# Fitting an antibody Fv to a DUF771 domain-containing protein

How can one binder suit a surface that is partly oily and partly charged? This site on a DUF771 domain-containing protein mixes aromatic rings with acids, bases and exposed backbone, spread over helices and loops. Covering nonpolar groups releases water, while burying polar ones is costly unless they find new partners.

Target sequence: MTQLTVTIPEEYVLITREEYEELQEKEKPVWWSMQDLINETGFKRNWLVENILYNPKYIKQLKHFVYYPDGGKWAFNREPMQKFLKETFSEIFN

Starting Fv: VH: EVQLLESGGGLVQPGGSLRLSCAVSGITVRNSQMNWVRQAPGKGLEWIGIIFSFEFTHYATWAKGRFTISRDNSKNTVYLQMNSLRAEDTAVYYCARQYVEGDSGRAMALWGQGTLVTVSS VL: DIQMTQSPSSVSASVGDRVTITCQSSPSDTDYDASWYQQKPGKAPKLLIYETDILQSGVPSRFSGSGSGTDFTLTISSLQPEDFATYYCGGDGDDHVGATFGGGTKVEIK

The two are predicted to dock like this:
Amino acid sequence: MTQLTVTIPEEYVLITREEYEELQEKEKPVWWSMQDLINETGFKRNWLVENILYNPKYIKQLKHFVYYPDGGKWAFNREPMQKFLKETFSEIFN
Amino acid sequence: EVQLLESGGGLVQPGGSLRLSCAVSGITVRNSQMNWVRQAPGKGLEWIGIIFSFEFTHYATWAKGRFTISRDNSKNTVYLQMNSLRAEDTAVYYCARQYVEGDSGRAMALWGQGTLVTVSS
Amino acid sequence: DIQMTQSPSSVSASVGDRVTITCQSSPSDTDYDASWYQQKPGKAPKLLIYETDILQSGVPSRFSGSGSGTDFTLTISSLQPEDFATYYCGGDGDDHVGATFGGGTKVEIK
């Protein structure tokens, strides 16, 4: 059995592999489906598509974090989508 | 499995302030929307406002400026801050949640038991 | 804000009767959906019907909802003793975020 003793400089911390993997999982993006978007906003699919997702005012911004279907399914990066919704709903409804 | 529990009600003088809490269990408040609704004694239900998972808030016109909804994700709790209270604010205050599973639309499928606020000299 | 006008304010009926309660939403510049709630004294409201005509799980089939646009109806096809309660409609519009409740209907059993 070989043991190694090291001194950890002040600017570093020692964490286990398990702890490191948990930090990496917290950084993974969470994606919403269209049903998630409907449930989160309480608006119907057609309203969201017409007023938000294909609104020319928003498309350039949304393309950075929304996968528009081309025969597939919608996907929305949760964190930037939540920030977008907070700002946009404030403009529309408040 | 999902439960809502209101607290913080009590007696307060006119002009005073009070903060109500809605403790949530069984889900994370970060991922849900929550409504506040009140009911004066012997009267009907009155919608106050909503907070969404994306932190947008919206209020009935009568509540704007006096009532504020917020949340604390670390405590899994939603709050109703009430300021400049009046006698007509005397009511049981409920938190209520639109159900996200099963597509119940914007109906309030889950309610807490309520907490009584009495505004009296 | 949405307004919901509910009628009647009360009804007296016998066990076995058919009871209807109506709500009318405004402004009429959009379509609405209705929800229906039952409330017994000292208790929180209980959802019966959502999206106008969909029965909530665990609610007896004698309850039904109907309507469209701005006009909505709750029907109890055969009133039972346990249906003594106050009923509220709730409304949401296609272009609105907020919600509103009707004034309520007290159903009394004779």

All structures and outcomes here are computed by a model, and none has been tested experimentally. Binder residues carry the prefix VH or VL and are numbered sequentially along each chain, without an antibody numbering scheme; unprefixed residues belong to the target. Each variant is built on and compared with the template, the best design up to that point.

## 1. VH S53R + VH V100S

VH S53, in CDR-H2, hydrogen-bonds to E40, and VH V100, in CDR-H3, grazes N39. What happens when the first becomes arginine and the second serine?

Prediction: Binding is predicted to be severely impaired, and the model cannot place the variant reliably. Arginine could in principle pair with E40, but may be too long for the serine's space. The valine substitution could also contribute.

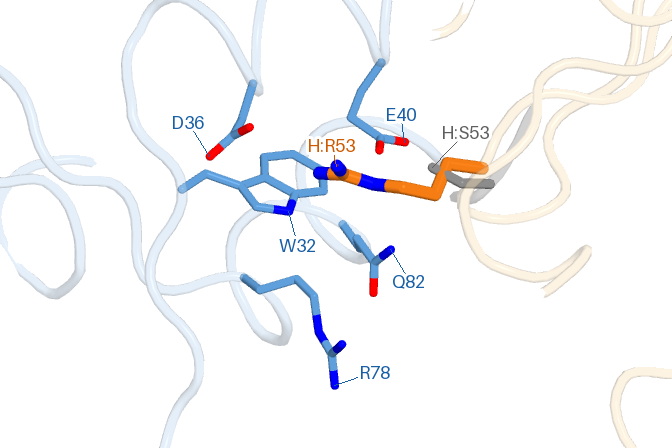
VH S53R is overlaid on the template's pose near E40, R78 and Q82, with the old side chain gray, the new one orange and target residues blue. Each close-up shows one of several predicted models, with close polar atoms joined by dashes; the text counts only contacts that most of the models share.

## 2. VH F54Y + VH F56L

In CDR-H2, VH F54 rests against T41, Q82, L85 and F89, and VH F56 against F89, S90 and N94. How do an added hydroxyl and an aliphatic replacement fare?

Prediction: Predicted affinity is much lower, with no dependable binding mode. The hydroxyl may be hard to bury, or leucine may cover the helix less well than a flat ring.

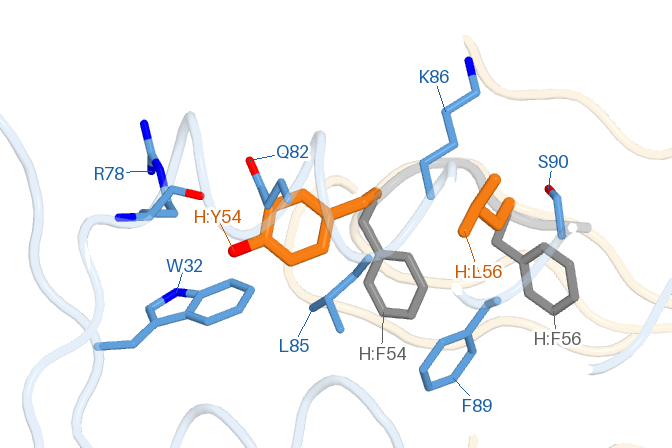
VH F54Y + VH F56L is overlaid on the template's pose beside Q82, L85, F89 and S90.

## 3. VH E101G + VL V97I

VH E101, in CDR-H3, has no lasting target contact, while VL V97, in CDR-L3, sits against F43 and F93. What follows from removing the acid and lengthening the valine?

Prediction: The pair is predicted to improve binding and becomes the template. VL I97 reaches F89 as well as F43 and F93, VH G101 makes a backbone hydrogen bond to N39, and VL D94 now packs against K44. Fuller coverage of the aromatic cluster and a closer backbone approach are both plausible causes.

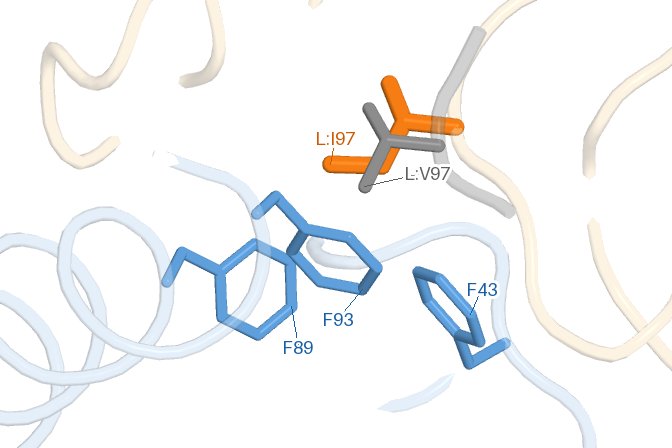
VL V97I is shown with F43, F89 and F93.

## 4. VH F54L + VH F56W

VH F54 now contacts T41, Q82, L85, K86 and F89, and VH F56 contacts F89 and S90. Can a smaller hydrophobe and a larger one take their places?

Prediction: Binding is predicted to suffer greatly, and the complex has no trustworthy arrangement. Both replacements are hydrophobic, which suggests that shape matters at one or both positions.

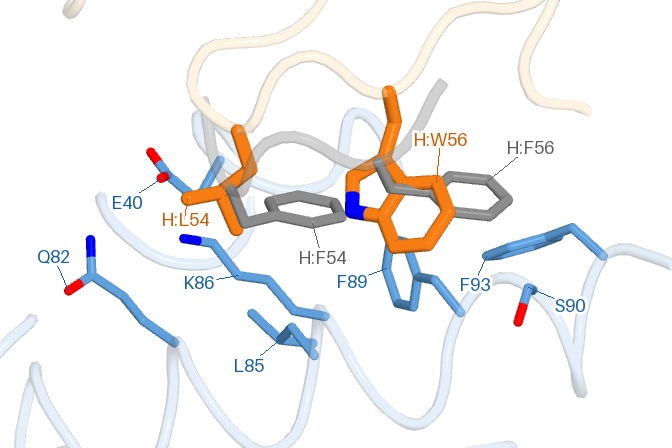
VH F54L + VH F56W is shown with Q82, L85, K86, F89 and F93.

## 5. VH F54P + VL D94P

VH F54 lies across the L85 and F89 patch, and VL D94, in CDR-L3, packs against K44 and forms a salt bridge with it. What does proline do at both positions?

Prediction: Predicted affinity falls sharply, leaving the pose uncertain. Proline supplies neither a broad aromatic face nor a negative charge, and its restricted backbone may distort either loop.

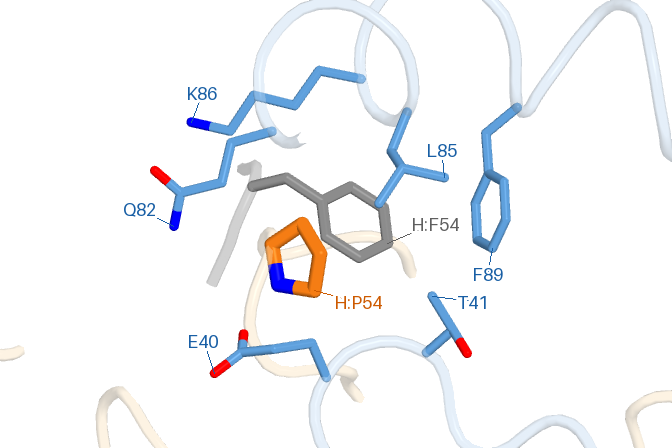
VH F54P is shown with T41, Q82, L85 and F89.

## 6. VH F56E + VH G101R

VH F56 covers F89 and S90, and the backbone of VH G101 bonds to N39. How does the interface respond to a charge at each position?

Prediction: The variant is predicted to bind far more weakly, and no reliable docking emerges. Glutamate is probably a poor partner for the F89 ring, and arginine may crowd CDR-H3.

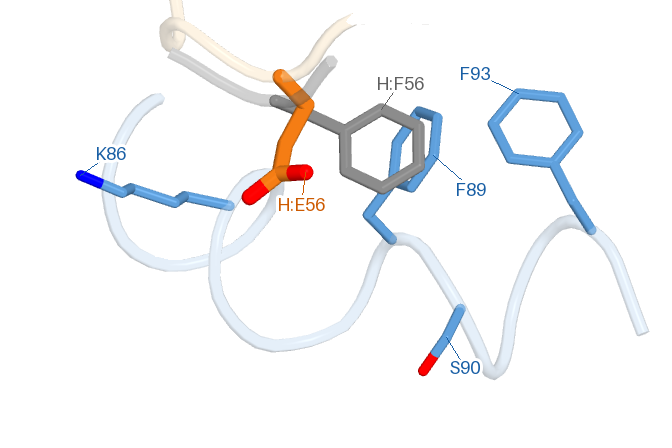
VH F56E is shown with K86, F89, S90 and F93.

## 7. VH S53R + VH F56Y

VH S53 bonds to E40, and VH F56 leans on F89 and S90. What if arginine at the first position accompanies tyrosine at the second?

Prediction: A large loss of affinity is predicted, without a settled pose. VH S53R also appears in variant 1, making it a suspect, so this result says little about the tyrosine alone.

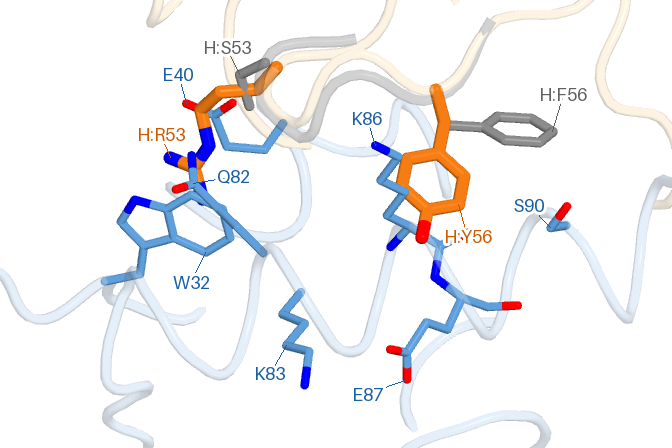
VH S53R + VH F56Y is overlaid on the template's pose near E40, Q82, K86 and S90.

## 8. VH Q33N + VH S104V

VH Q33, in CDR-H1, hydrogen-bonds to the N39 backbone. VH S104, in CDR-H3, skims I38, G42, F43 and K44. What do a shorter amide and a nonpolar branch change?

Prediction: Predicted affinity is about the same, and the template stays. VH N33 bonds to the E40 backbone instead, VH V104 only brushes N39, and VH V100 loses its packing against N39. One backbone hydrogen bond may simply stand in for the other.

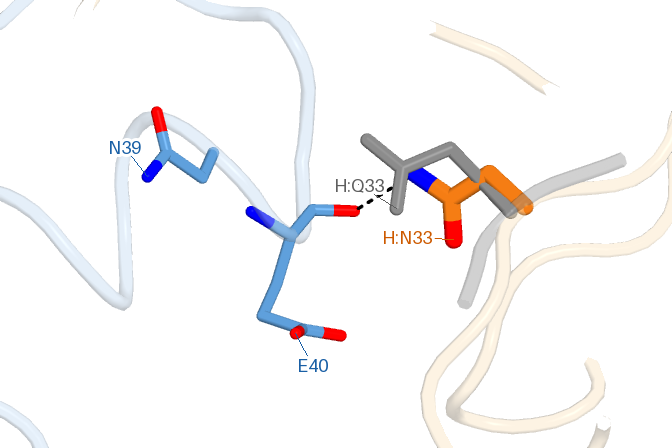
VH Q33N is shown with N39 and E40.

## 9. VH F52L + VL D94Q

VH F52, in CDR-H2, presses on T41, and VL D94 pairs with K44. What is the effect of giving up the ring and the charge?

Prediction: These substitutions are predicted to impair binding heavily, and the model finds no convincing placement. Glutamine cannot form the salt bridge, and leucine may fit T41 less well. Either could account for the result.

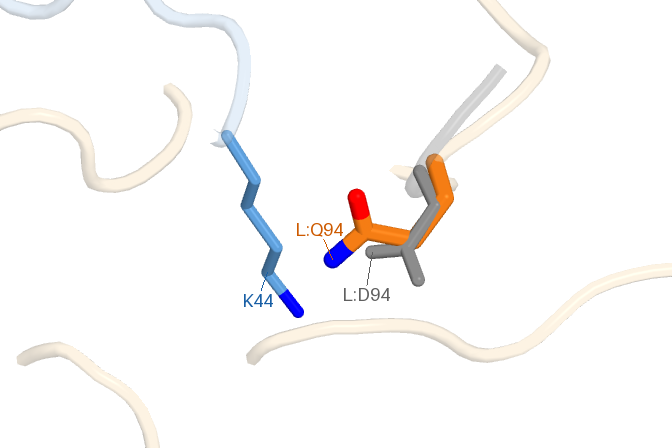
VL D94Q is overlaid on the template's pose beside K44.

## 10. VH S104I + VL D95K

VH S104 lightly touches I38 and the G42–K44 loop, while VL D95, in CDR-L3, hydrogen-bonds to W47. How do added bulk and a charge reversal fare?

Prediction: Predicted affinity is lower. VH I104 makes no persistent contact, and VL K95 merely grazes F93, without the bond to W47. VL D94 now packs against W47, losing its packing and salt bridge with K44. Since valine is tolerated at VH position 104 in variant 8, the charge reversal is the likelier cause, though it is not isolated.

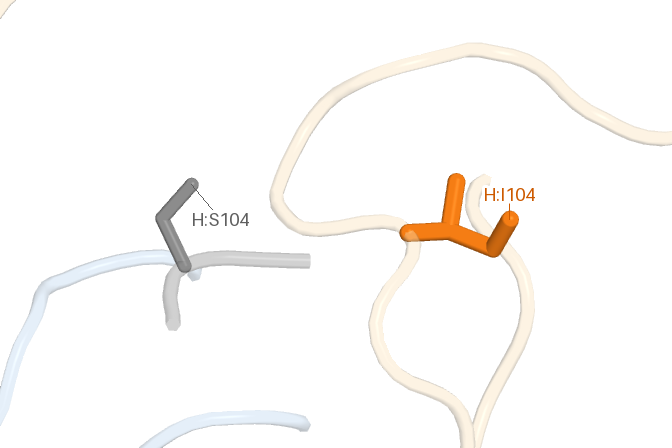
VH S104I is shown with the old binder overlaid on the new pose and no target residue near enough to draw.

## 11. VH Q98N + VL D92R

Neither VH Q98, in CDR-H3, nor VL D92, in CDR-L3, holds a steady contact with the target. What comes of shortening the first and reversing the second's charge?

Prediction: Predicted affinity is higher, and this variant becomes the template. VL R92 hydrogen-bonds to the G42 backbone, while VH N98 still has no lasting contact. Arginine's long reach and hydrogen-bond donors suit an exposed loop carbonyl, although an indirect contribution from the asparagine remains possible.

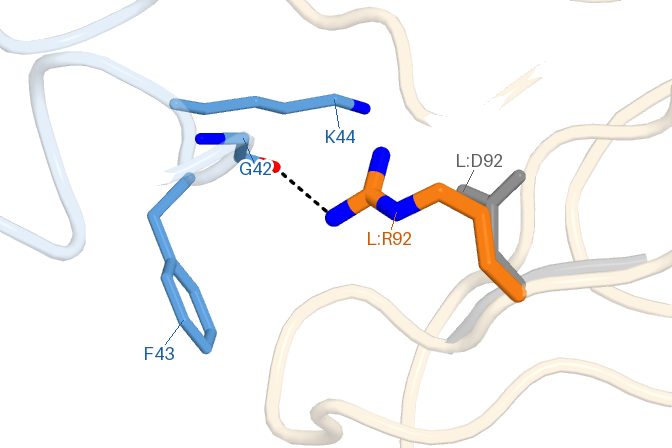
VL D92R is shown with G42, F43 and K44.

## 12. VH S53E + VH F54P

VH S53 bonds to E40, and neighboring VH F54 spans T41 and the helix from Q82 to F89. Can CDR-H2 take an acid followed by a proline?

Prediction: Binding is predicted to be much weaker, with the pose unresolved. Glutamate may repel E40, while proline removes the ring and constrains the loop.

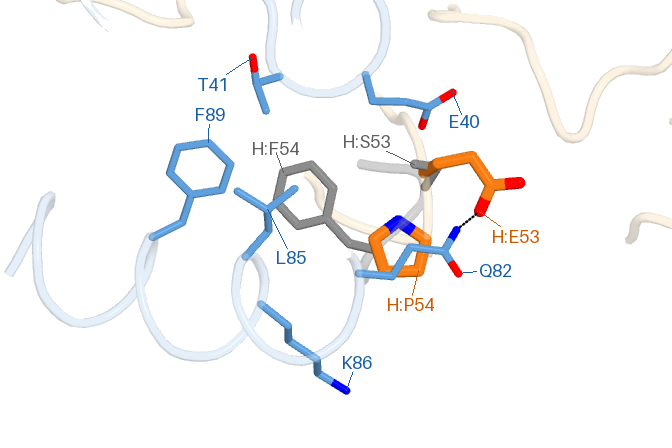
VH S53E + VH F54P is shown with E40, T41, L85 and F89.

## 13. VH G101T + VH S104T

In this template VH G101 only brushes N39, and VH S104 skims I38 and the G42–K44 loop. What does threonine do at both positions?

Prediction: Predicted binding is essentially unchanged, so the template is kept. VH T101 has no stable contact, and VH T104 packs against K44. Glycine appears dispensable here, unless a gain at one position masks a loss at the other.

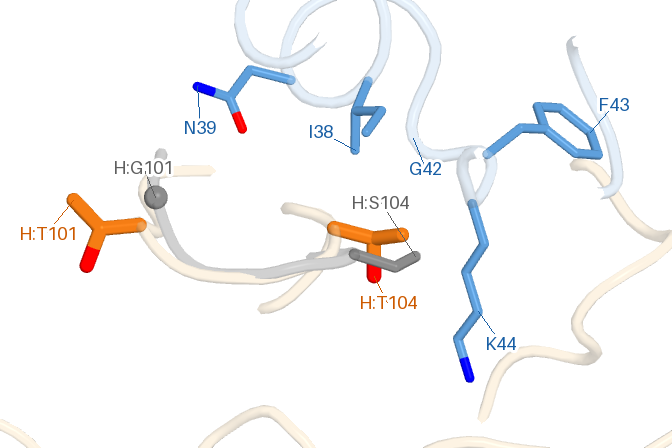
VH G101T + VH S104T is shown with I38, N39, G42, F43 and K44.

## 14. VH F56D + VH G101H

VH F56 now contacts F89, S90, F93 and N94, while VH G101 grazes N39. How do aspartate and histidine serve in their places?

Prediction: Predicted affinity drops steeply. VH D56 still meets F89 and S90 but misses F93 and N94. VH H101 grazes N39, and VH V100 gains a backbone hydrogen bond to that residue. Replacing a ring with a short acid on an aromatic surface probably outweighs the new bond, though histidine may share the blame.

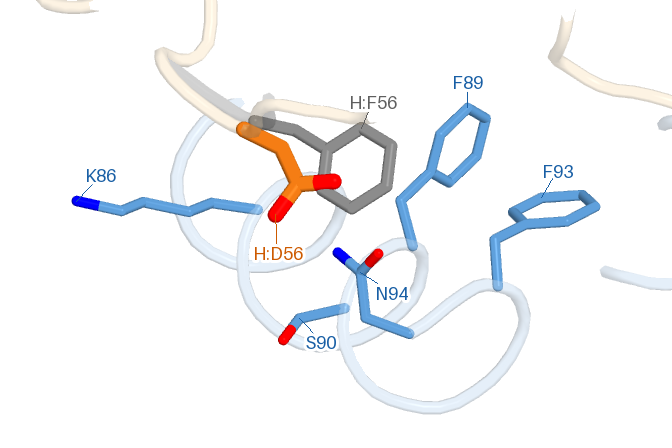
VH F56D is shown with K86, F89, S90, F93 and N94.

## 15. VH F54K + VH R106S

VH F54 packs along Q82, L85, K86 and F89. VH R106, in CDR-H3, lies against G42 and bonds to its backbone. What happens with lysine at the first position and serine at the second?

Prediction: The pair is predicted to impair binding drastically, and its placement is unreliable. Lysine would bring positive charge to a nonpolar patch beside K86, and serine is probably too short to reach G42.

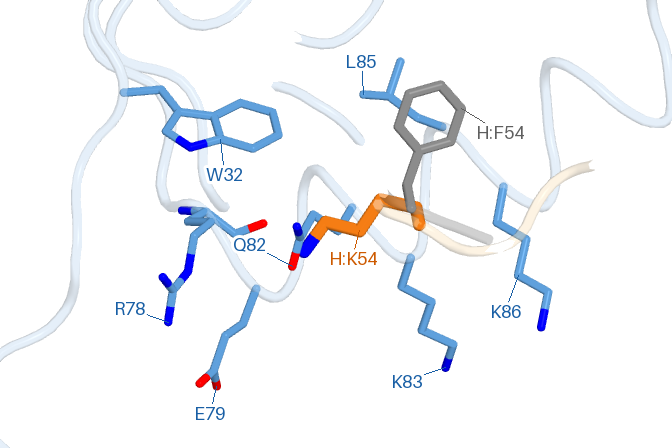
VH F54K is overlaid on the template's pose near R78, Q82, L85 and K86.

## 16. VH F54Y + VH G102V

VH F54 touches T41 as well as the Q82–F89 helix, and VH G102, in CDR-H3, makes a backbone hydrogen bond to Q35. Is there room for a hydroxyl and a branched side chain?

Prediction: Predicted affinity is far lower. VH Y54 keeps the helix contacts but loses T41, and VH V102 only skims N39, without the Q35 bond. VH F52 also leaves T41, and VL I97 leaves F89. These scattered losses suggest that one or both substitutions shift how the Fv sits.

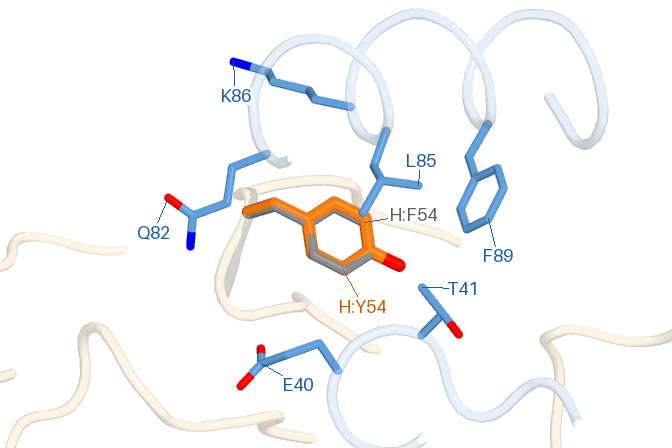
VH F54Y is shown near T41, Q82, L85 and F89, with the old binder overlaid on the new pose.

## 17. VH H58R + VH G105D

VH H58, in CDR-H2, packs against F93 and hydrogen-bonds to N94. VH G105, in CDR-H3, just reaches G42. What do a base and an acid bring to these positions?

Prediction: A large decline in binding is predicted. VH R58 keeps the F93 packing and bonds to the F93 backbone instead of N94, while VH D105 has no steady contact. These modest changes do not explain so large a loss; CDR-H3 may need glycine's flexibility here.

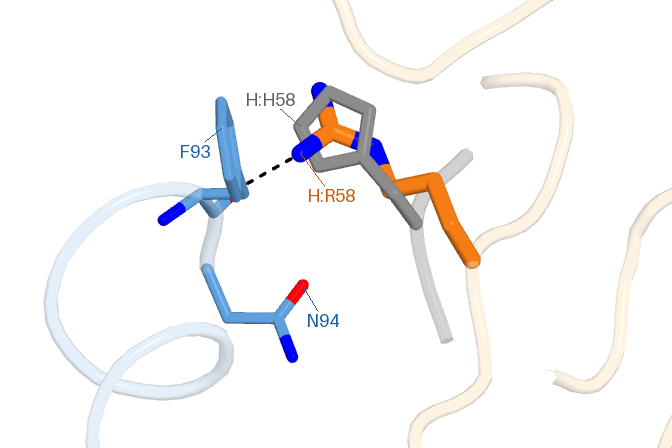
VH H58R is shown with F93 and N94.

## What this target wants from a binder

The best design is variant 11, which carries VH Q98N + VH E101G + VL D92R + VL V97I. Its interface is modelled with confidence, and its predicted affinity is higher than the starting Fv's.

Final Fv: VH: EVQLLESGGGLVQPGGSLRLSCAVSGITVRNSQMNWVRQAPGKGLEWIGIIFSFEFTHYATWAKGRFTISRDNSKNTVYLQMNSLRAEDTAVYYCARNYVGGDSGRAMALWGQGTLVTVSS VL: DIQMTQSPSSVSASVGDRVTITCQSSPSDTDYDASWYQQKPGKAPKLLIYETDILQSGVPSRFSGSGSGTDFTLTISSLQPEDFATYYCGGRGDDHIGATFGGGTKVEIK

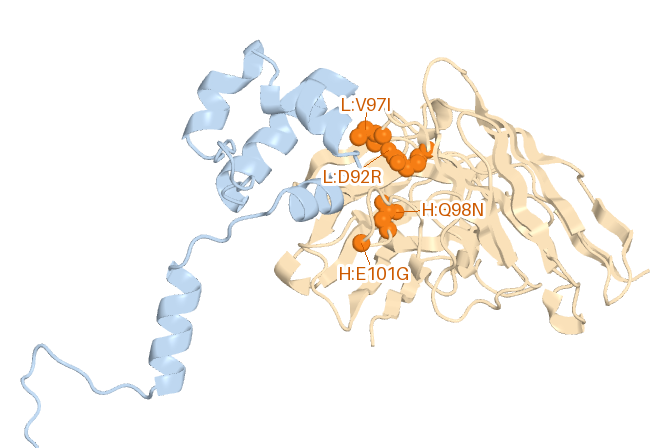
The final complex is shown with the target pale blue, the binder pale orange and the side chains that differ from the start as orange spheres.

Because every substitution comes paired with another, preferences at single positions are inferences. The predictions favor close-fitting nonpolar cover for the patch formed by T41, F43, L85, F89 and F93: phenylalanine at VH positions 52, 54 and 56, and isoleucine at VL position 97. Every variant that replaces one of those phenylalanines is predicted to bind far more weakly, even with another aromatic.

Around that patch, the predictions favor matched polar partners. Small VH S53 bonds to E40, VH H58 to N94, and VH Q33 to the backbone of N39 and E40. Acids face the lysines, VH E55 at K86 and VL D33 and VL D94 at K44, while VL D95 bonds to W47. The long donors VH R106 and VL R92 reach the G42 backbone.

Small substitutions appear tolerable at VH positions 33, 101 and 104. The predictions argue against long charged side chains at VH position 53, removing the acids at VL positions 94 and 95, and, more tentatively, replacing VH G102 or VH G105.